# A nanobody against an Asgard single-stranded DNA binding protein

The surface this nanobody covered was a patch of beta strands and neighbouring loops, with a helix to one side. It belonged to an Ssb-like OB fold protein, a single-stranded DNA binding protein from the Asgard group. However plausible they seem, all the structures and binding effects here were computed, not measured.

The target sequence was: MPTNICDIQPNTNVDIKARVLMMQPPRTVRSKQGSPLQVAEAILGDSTGRIPLTLWQKQIYLVKVGNVVEITSAYASSFQGITRITLGRTGRLKVIEDPEFPTLHDLLQEIREEDDD

The starting nanobody was: QVQLQESGGGLVQAGGSLRLSCKASGIIFNDYQITWYRQAPGKERELVALIQFFPGAYTVDSVKGRFTISRDNVQNTVYLEMNNLKPEDTAVYYCNAIQFVRFERYWGQGTQVTVSS

A model of the two together, with the target as the first chain:
């Protein structure tokens, strides 16, 4: 059963269903051995929240903004007070079609009690 | 200080073309998703197009094939090329920036597009 994004706890493995809301451009970092690695971050969202997903190498090209994804066994961690996920060795990501999942427009909207827009 | 300034709106006949610009200042371009919204009188603001850092752009079905979003990283400017304009495209067009990690939002003041028959 997928976990709601708002309920994801650091230091656990989680299954989620989410829409890709945003992606950063890939950037190159260096491994300890000096080899170049590509990394990019995506923001995933469901009706309960948003969470960064770190994608490495070929994983970067598995998704695009607007896709609905099912992710199994992703690893959640905390960095500087922000919970984020990676696929790691065990995680799997599948792009699916789900016409009833909240739309990109729905998930990009913000409703704030403190804002008077 | 994040600031967005739209320009390029105006009056055009049906079938015509316009190019809107959204010049951004006070941001590192790759840290934000830039989105165009529009709002016709008496209607809710609706998403039109966005440009993600990678890969490519997203447009809604009602404007697909007619509107193209692009960016110029040197000028910190995002463009909306609007072709084959229709009277139903008449609206105030707003540029929006969403900060990647904190999901903070910034809006421009809008630029009017009026498409006459």
């Amino acid at each position: 059963m997928p976990t709601n994004i708002c309920d994801i706890q650091p230091n656990t493995n989680v299954d989620i269903k989410a829409r890709v809301l945003m992606m950063q451009p890939p950037r190159t970092v260096r491994s300890k051995q000096g080899s170049p690695l590509q990394v990019a971050e995506a923001i995933l969202g469901d009706s309960t929240g948003r969470i960064p997903l770190t994608l490495w190498q070929k994983q970067i090209y598995l998704v695009k903004v607007g896709n609905v994804v099912e992710i199994t066994s992703a690893y959640a961690s905390s960095f500087q007070g922000i919970t984020r996920i990676t696929l790691g060795r065990t995680g799997r990501l599948k792009v699916i079609e789900d016409p009833e999942f909240p739309t990109l427009h729905d998930l990009l909207q913000e409703i704030r009690e403190e804002d008077d827009d | 200080q994040v600031q967005l300034q739209e320009s390029g709106g105006g009056l055009v006949q049906a079938g015509g073309s316009l190019r809107l610009s959204c010049k951004a200042s006070g941001i590192i371009f790759n840290d934000y998703q830039i989105t165009w919204y529009r709002q016709a009188p008496g209607k809710e603001r609706e998403l039109v197009a966005l440009i993600q850092f990678f890969p490519g752009a997203y447009t809604v079905d009602s404007v697909k094939g007619r509107f193209t979003i692009s960016r110029d990283n040197v000028q910190n400017t995002v463009y909306l090329e609007m072709n084959n304009l229709k009277p139903e495209d008449t609206a105030v067009y707003y540029c929006n920036a969403i900060q990647f990690v904190r999901f903070e939002r910034y809006w421009g003041q809008g630029t009017q597009v009026t498409v006459s028959s």

Residues are numbered sequentially along each chain, not by an antibody scheme. Each variant was made from the best design so far, the working design, and compared with it.

## CDR2 and the target's strand and loops

The first variant carried F53W and F54W. The binder's F53 had rested on target M23, Q24 and P25, and F54 on target P26, I60 and Y61. Predicted affinity held steady, and the pair was dropped. W53 shifted to target Q24 through P26, and W54 to M23 and Y61, so the larger rings apparently just traded contacts.

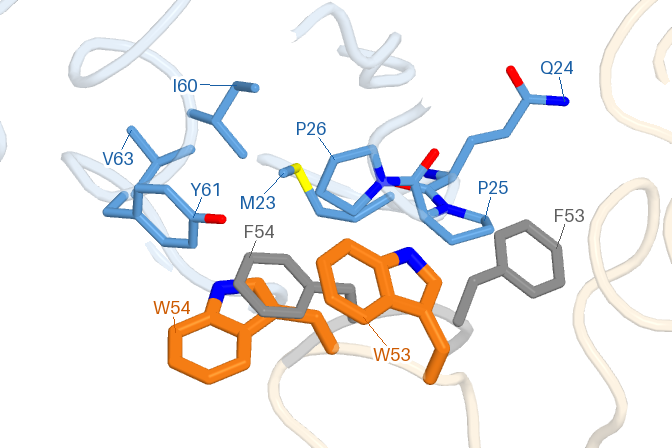
F53W and F54W beside target M23 to P26 and Y61, with old side chains gray, new ones orange and target residues blue. Dashes in these pictures mark polar contacts in a single prediction; only those that persist from model to model count as bonds in the text.

Y58E replaced a tyrosine that lay against target L104. Again, predicted affinity hardly moved, and the tyrosine stayed. The glutamate formed a salt bridge with target K64, which may have offset the lost packing.

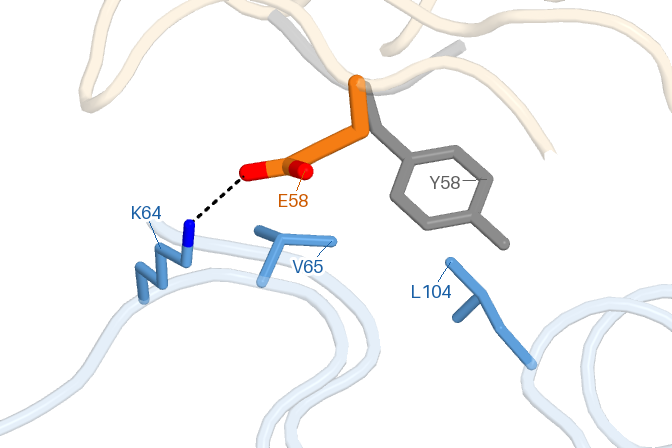
Y58E with target K64, V65 and L104.

Next came Q52S, at a glutamine that touched target V65 and hydrogen-bonded to its backbone. Predicted affinity rose, and this became the working design. Serine bonded instead to the backbone of target M23, and binder Q33 gained a bond to that of target L21, although binder N30 left target P25. The shorter side chain probably let the nanobody settle against the strand.

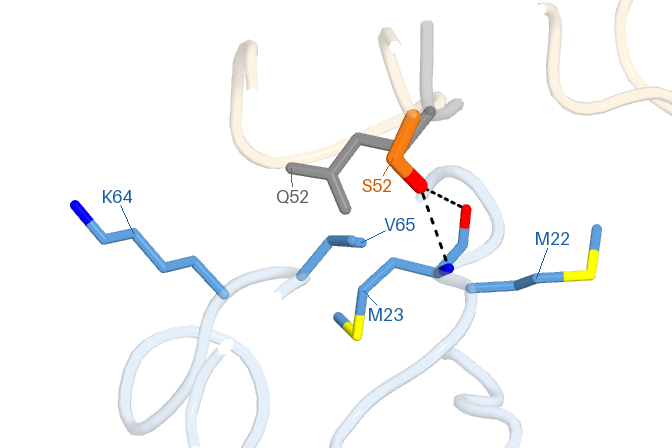
Q52S with target M22, M23, K64 and V65.

F54V removed the ring that contacted target P26, I60 and Y61. With predicted affinity about level, it was not adopted. Valine only grazed P26, suggesting that the ring's contacts had been worth little.

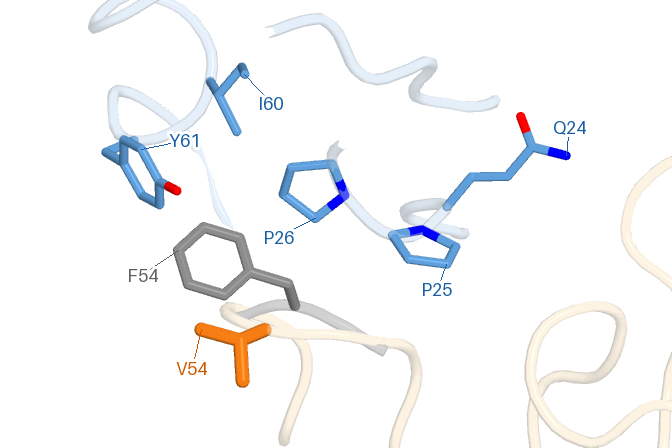
F54V near target P26, I60 and Y61.

S52T added a methyl group to the serine bonded to the target's M23 backbone. Predicted affinity fell. Threonine lost that bond and merely brushed target M23 and V65, perhaps because its branch kept the hydroxyl from lining up.

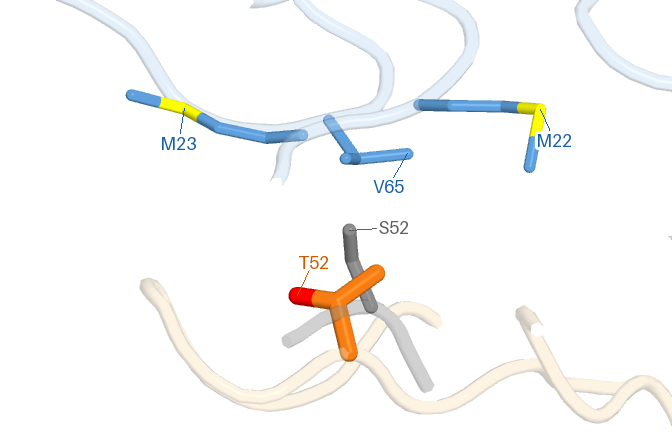
S52T with target M22, M23 and V65.

F53V and P55I came together. In the working design, F53 shared a backbone hydrogen bond with target M23 and lay on Q24 and P25, while P55 touched target M23 and K64. The pair lowered predicted affinity. V53 kept only target P25, I55 moved to target Y61, and binder S52 lost its hydrogen bond. Losing either the ring or the rigid proline could have displaced the loop.

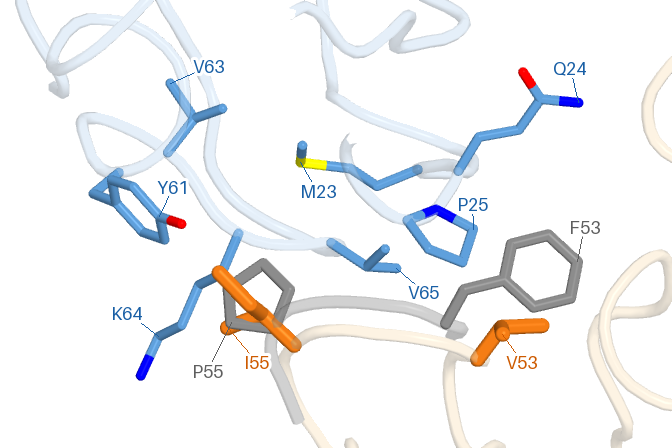
F53V and P55I among target M23, P25, Y61 and K64.

## The CDR loops around target M22 and M23

The next variant combined L50Y with F100N. L50 had skimmed target V65, L104 and L108, whereas F100, in CDR3, spread over target M22 to Q24 and E41 to I43. Predicted affinity fell sharply, and the nanobody could not be placed reliably on the target. Stripping a ring from a largely nonpolar patch was a plausible cause, but so was crowding by the tyrosine.

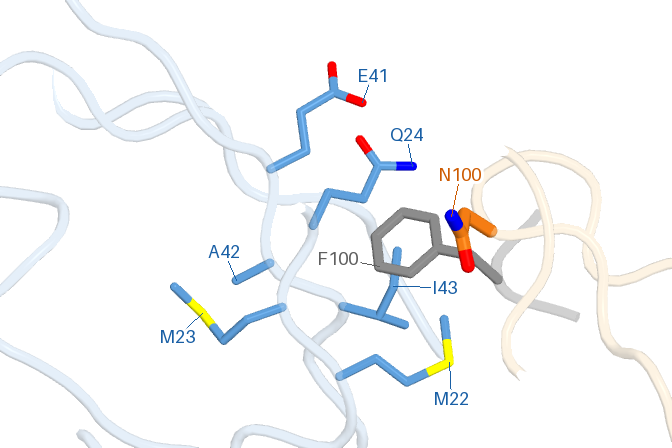
The site of F100N, with target M22 to Q24 and E41 to I43.

S52F and F53L changed neighbours that both hydrogen-bonded to the target's M23 backbone, with F53 also covering Q24 and P25. A large fall in predicted affinity followed. F52 leaned on target V65 and L53 on target Q24, while binder F54 took over the backbone bond to M23. The loop seemed to have slipped along the strand, though neither substitution could be blamed alone.

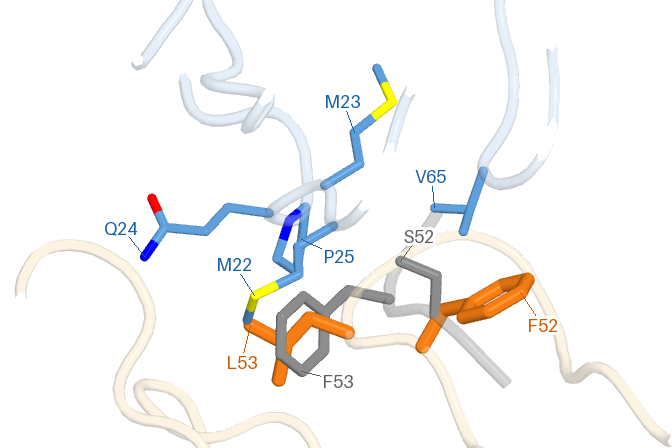
S52F and F53L with target M23, Q24, P25 and V65.

Then came F54A with I98L. F54 had contacted target P26, I60 and Y61, and I98 had sat on target M22. Predicted affinity rose, and both were carried forward. Alanine made only glancing contact with target M23, Q24 and P26, while leucine stayed on M22. Leucine may have fitted that methionine better, or alanine eased the loop, but the contacts did not settle it.

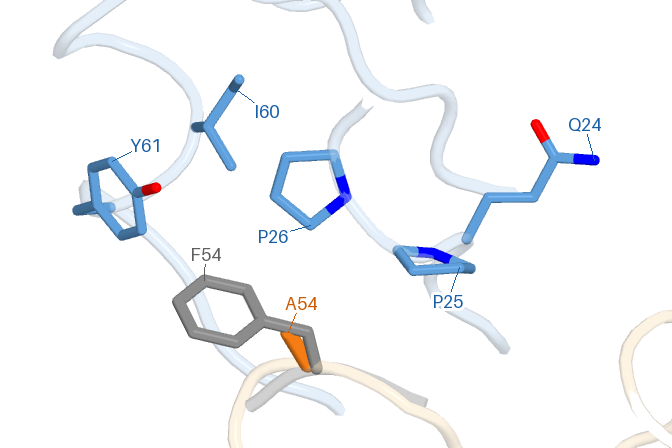
F54A near target Q24, P26, I60 and Y61.

Q33N shortened a CDR1 side chain that bonded to the target's L21 backbone and pressed against M22. Predicted affinity dropped steeply. Asparagine kept both interactions, and the only contact lost was between binder F103 and target M22, which hardly explained so large an effect.

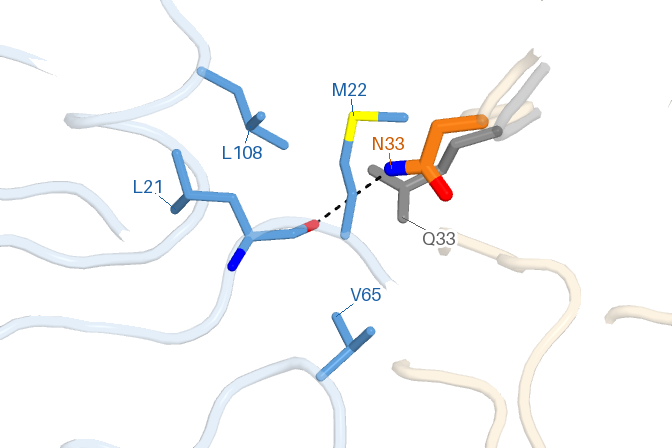
Q33N with target L21, M22, V65 and L108.

Q33I changed that same glutamine, alongside R105Y. The arginine had bonded to the target's L108 backbone and formed a salt bridge with E110, despite lying near the positive target R50. Here predicted affinity fell a long way, and no trustworthy binding arrangement emerged. Isoleucine has no side-chain hydrogen-bonding group and tyrosine no positive charge, so either loss might have mattered.

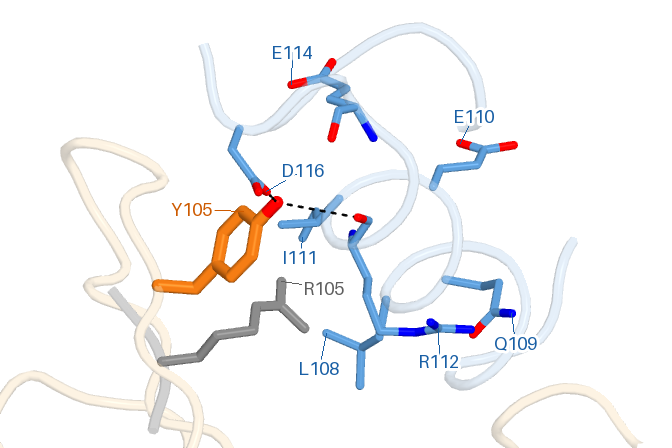
The site of R105Y, with target L108, E110 and R112.

S52G removed the hydroxyl that bonded to the target's M23 backbone. The result was lower predicted affinity. Glycine made no lasting contact, and binder F100 lost touch with target M23. Smallness alone therefore seemed insufficient, with serine probably earning its place through its hydrogen bond.

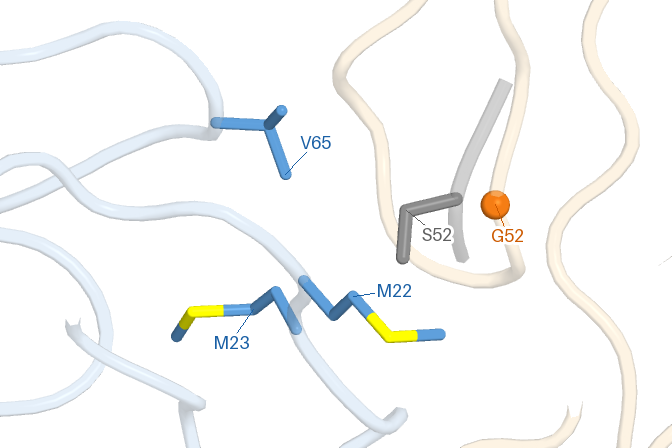
S52G with target M22, M23 and V65.

S52H altered that serine again, while F100P replaced the ring spanning target M22 to Q24 and E41 to I43. Predicted affinity fell heavily. Histidine found no stable partner, and proline reached only M22. Binder Q33 lost its bond to target L21, though binder R45 gained one to target H105. Both substitutions removed contacts, and both may have contributed.

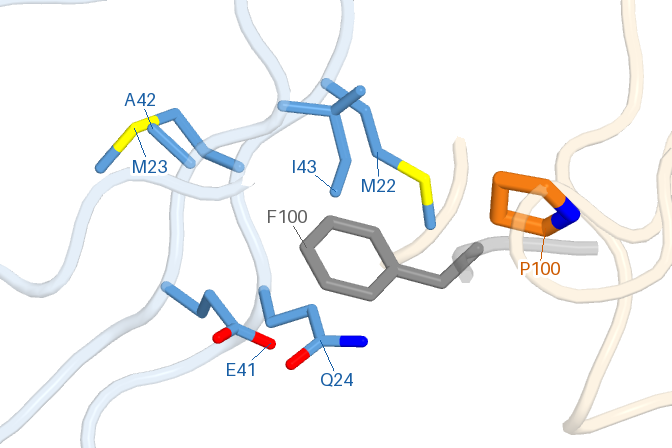
F100P with target M22 to Q24 and E41 to I43.

## The target's helix and flanking loops

Y58M exchanged the tyrosine on target L104 for a flexible side chain. Predicted affinity went down. Methionine scarcely reached target V65 and L104 and, unlike the earlier glutamate, offered no salt bridge that might compensate.

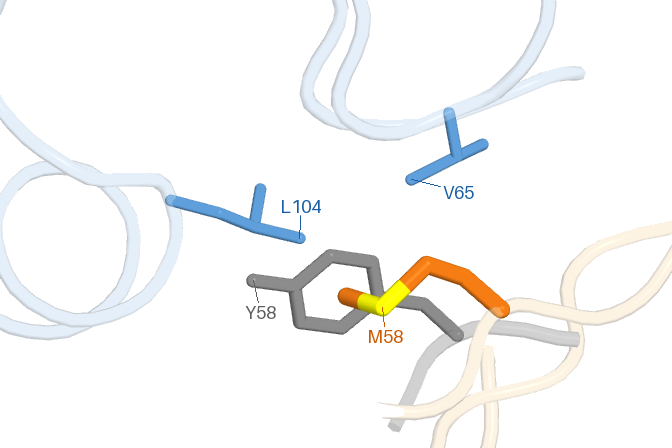
Y58M with target V65 and L104.

A54L enlarged an alanine that lightly touched target M23, Q24 and P26. This left predicted affinity essentially unchanged, so alanine remained. Leucine settled against P26, another sign that packing from this position probably added little.

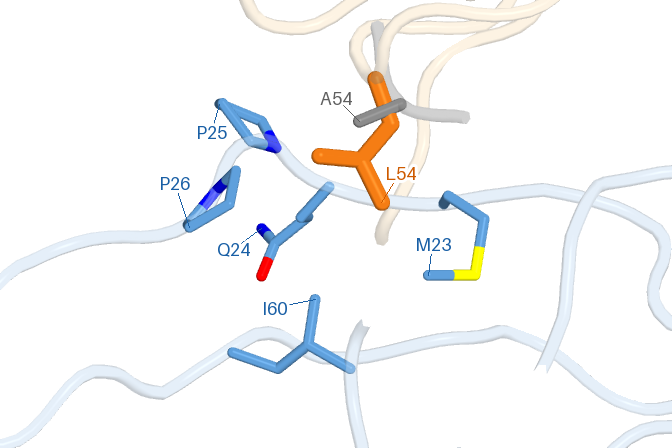
A54L near target M23, Q24 and P26.

F103D put a negative charge where a ring had rested on target M22, I43 and R50. Predicted affinity fell. Aspartate paired with target R112 but also sat near the negative E110. Binder L98 lost target M22, and binder F100 shifted from target M23 and Q24 toward L21, R50 and L108. The salt bridge apparently could not repay the disturbed hydrophobic packing.

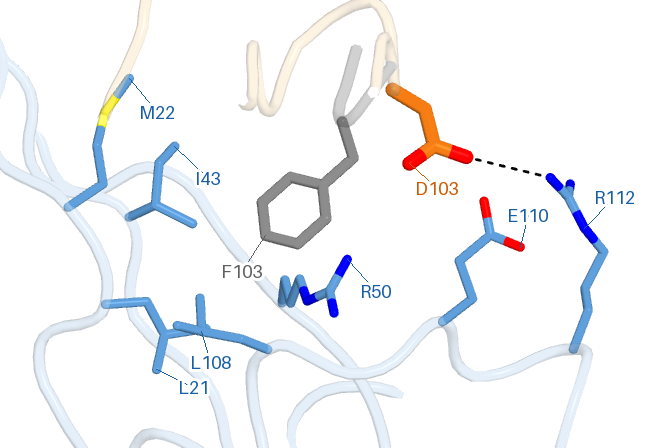
F103D among target M22, I43, R50, E110 and R112.

G56Q added a side chain at a CDR2 position with no consistent target contact. Predicted affinity rose, and the substitution joined the working design. Glutamine lay against target M23 and K64 and hydrogen-bonded to the backbones of V63 and V65. Binder S52 and F53 also gained packing on target M23, and binder L47 on target L104. The amide likely anchored CDR2 to the target loop while preserving its hold on the strand.

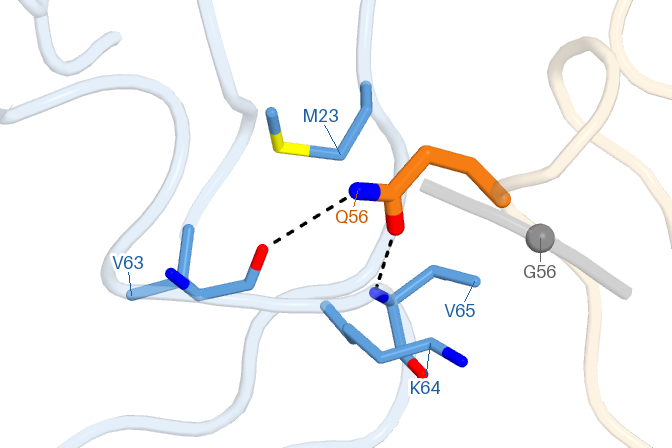
G56Q with target M23, V63, K64 and V65.

Y58L and L98V trimmed a tyrosine lying on target G66 and L104 and a leucine lying on target M22. There was a large fall in predicted affinity. L58 made only faint contact with target V65 and L104, while V98 still reached M22. Binder S52 lost its hold on target M23, and binder F53 traded target P26 for M22. Either substitution might have altered how the nanobody sat.

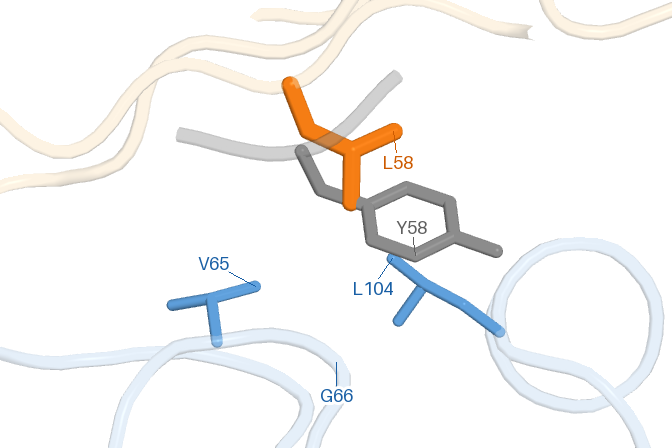
Y58L with target V65, G66 and L104.

## The whole interface

The best design overall carried Q52S, F54A, G56Q and I98L. Its predicted affinity was far above that of the starting nanobody, and its interface was modelled with confidence.

Its sequence was: QVQLQESGGGLVQAGGSLRLSCKASGIIFNDYQITWYRQAPGKERELVALISFAPQAYTVDSVKGRFTISRDNVQNTVYLEMNNLKPEDTAVYYCNALQFVRFERYWGQGTQVTVSS

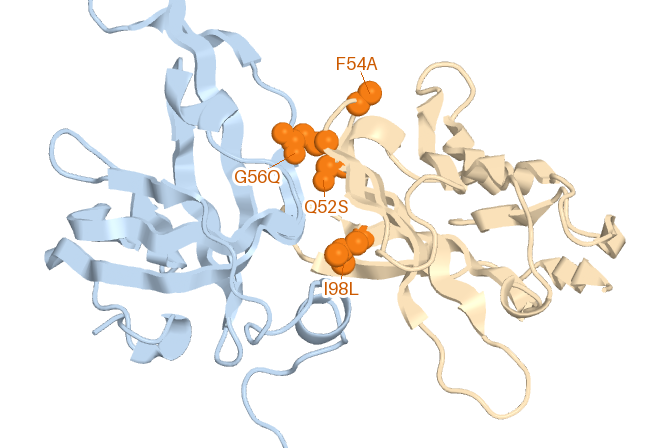
The final complex, with the target pale blue, the binder pale orange and side chains that differ from the start as orange spheres.

So what did this target want? The predictions favored hydrophobic cover around target M22 and I43, supplied by binder L98, F100 and F103, with F53 lying along target M23 to P26. Of these positions, only 103 was changed alone, so the case for the others was less direct.

They also favored polar side chains that reached the target's backbone: glutamine at 33 for L21, serine at 52 for M23, and glutamine at 56 for V63 and V65. At the helix, binder Y37, L47, L50 and Y58 covered target L104 and H105, while binder R105 paired with nearby target E110.

Binder position 54 tolerated small and large side chains, and 58 accepted glutamate in place of tyrosine. The predictions argued against shortening Q33, replacing S52 with anything bulkier or with glycine, putting methionine at 58, and giving up the CDR3 rings that covered the target's hydrophobic patch.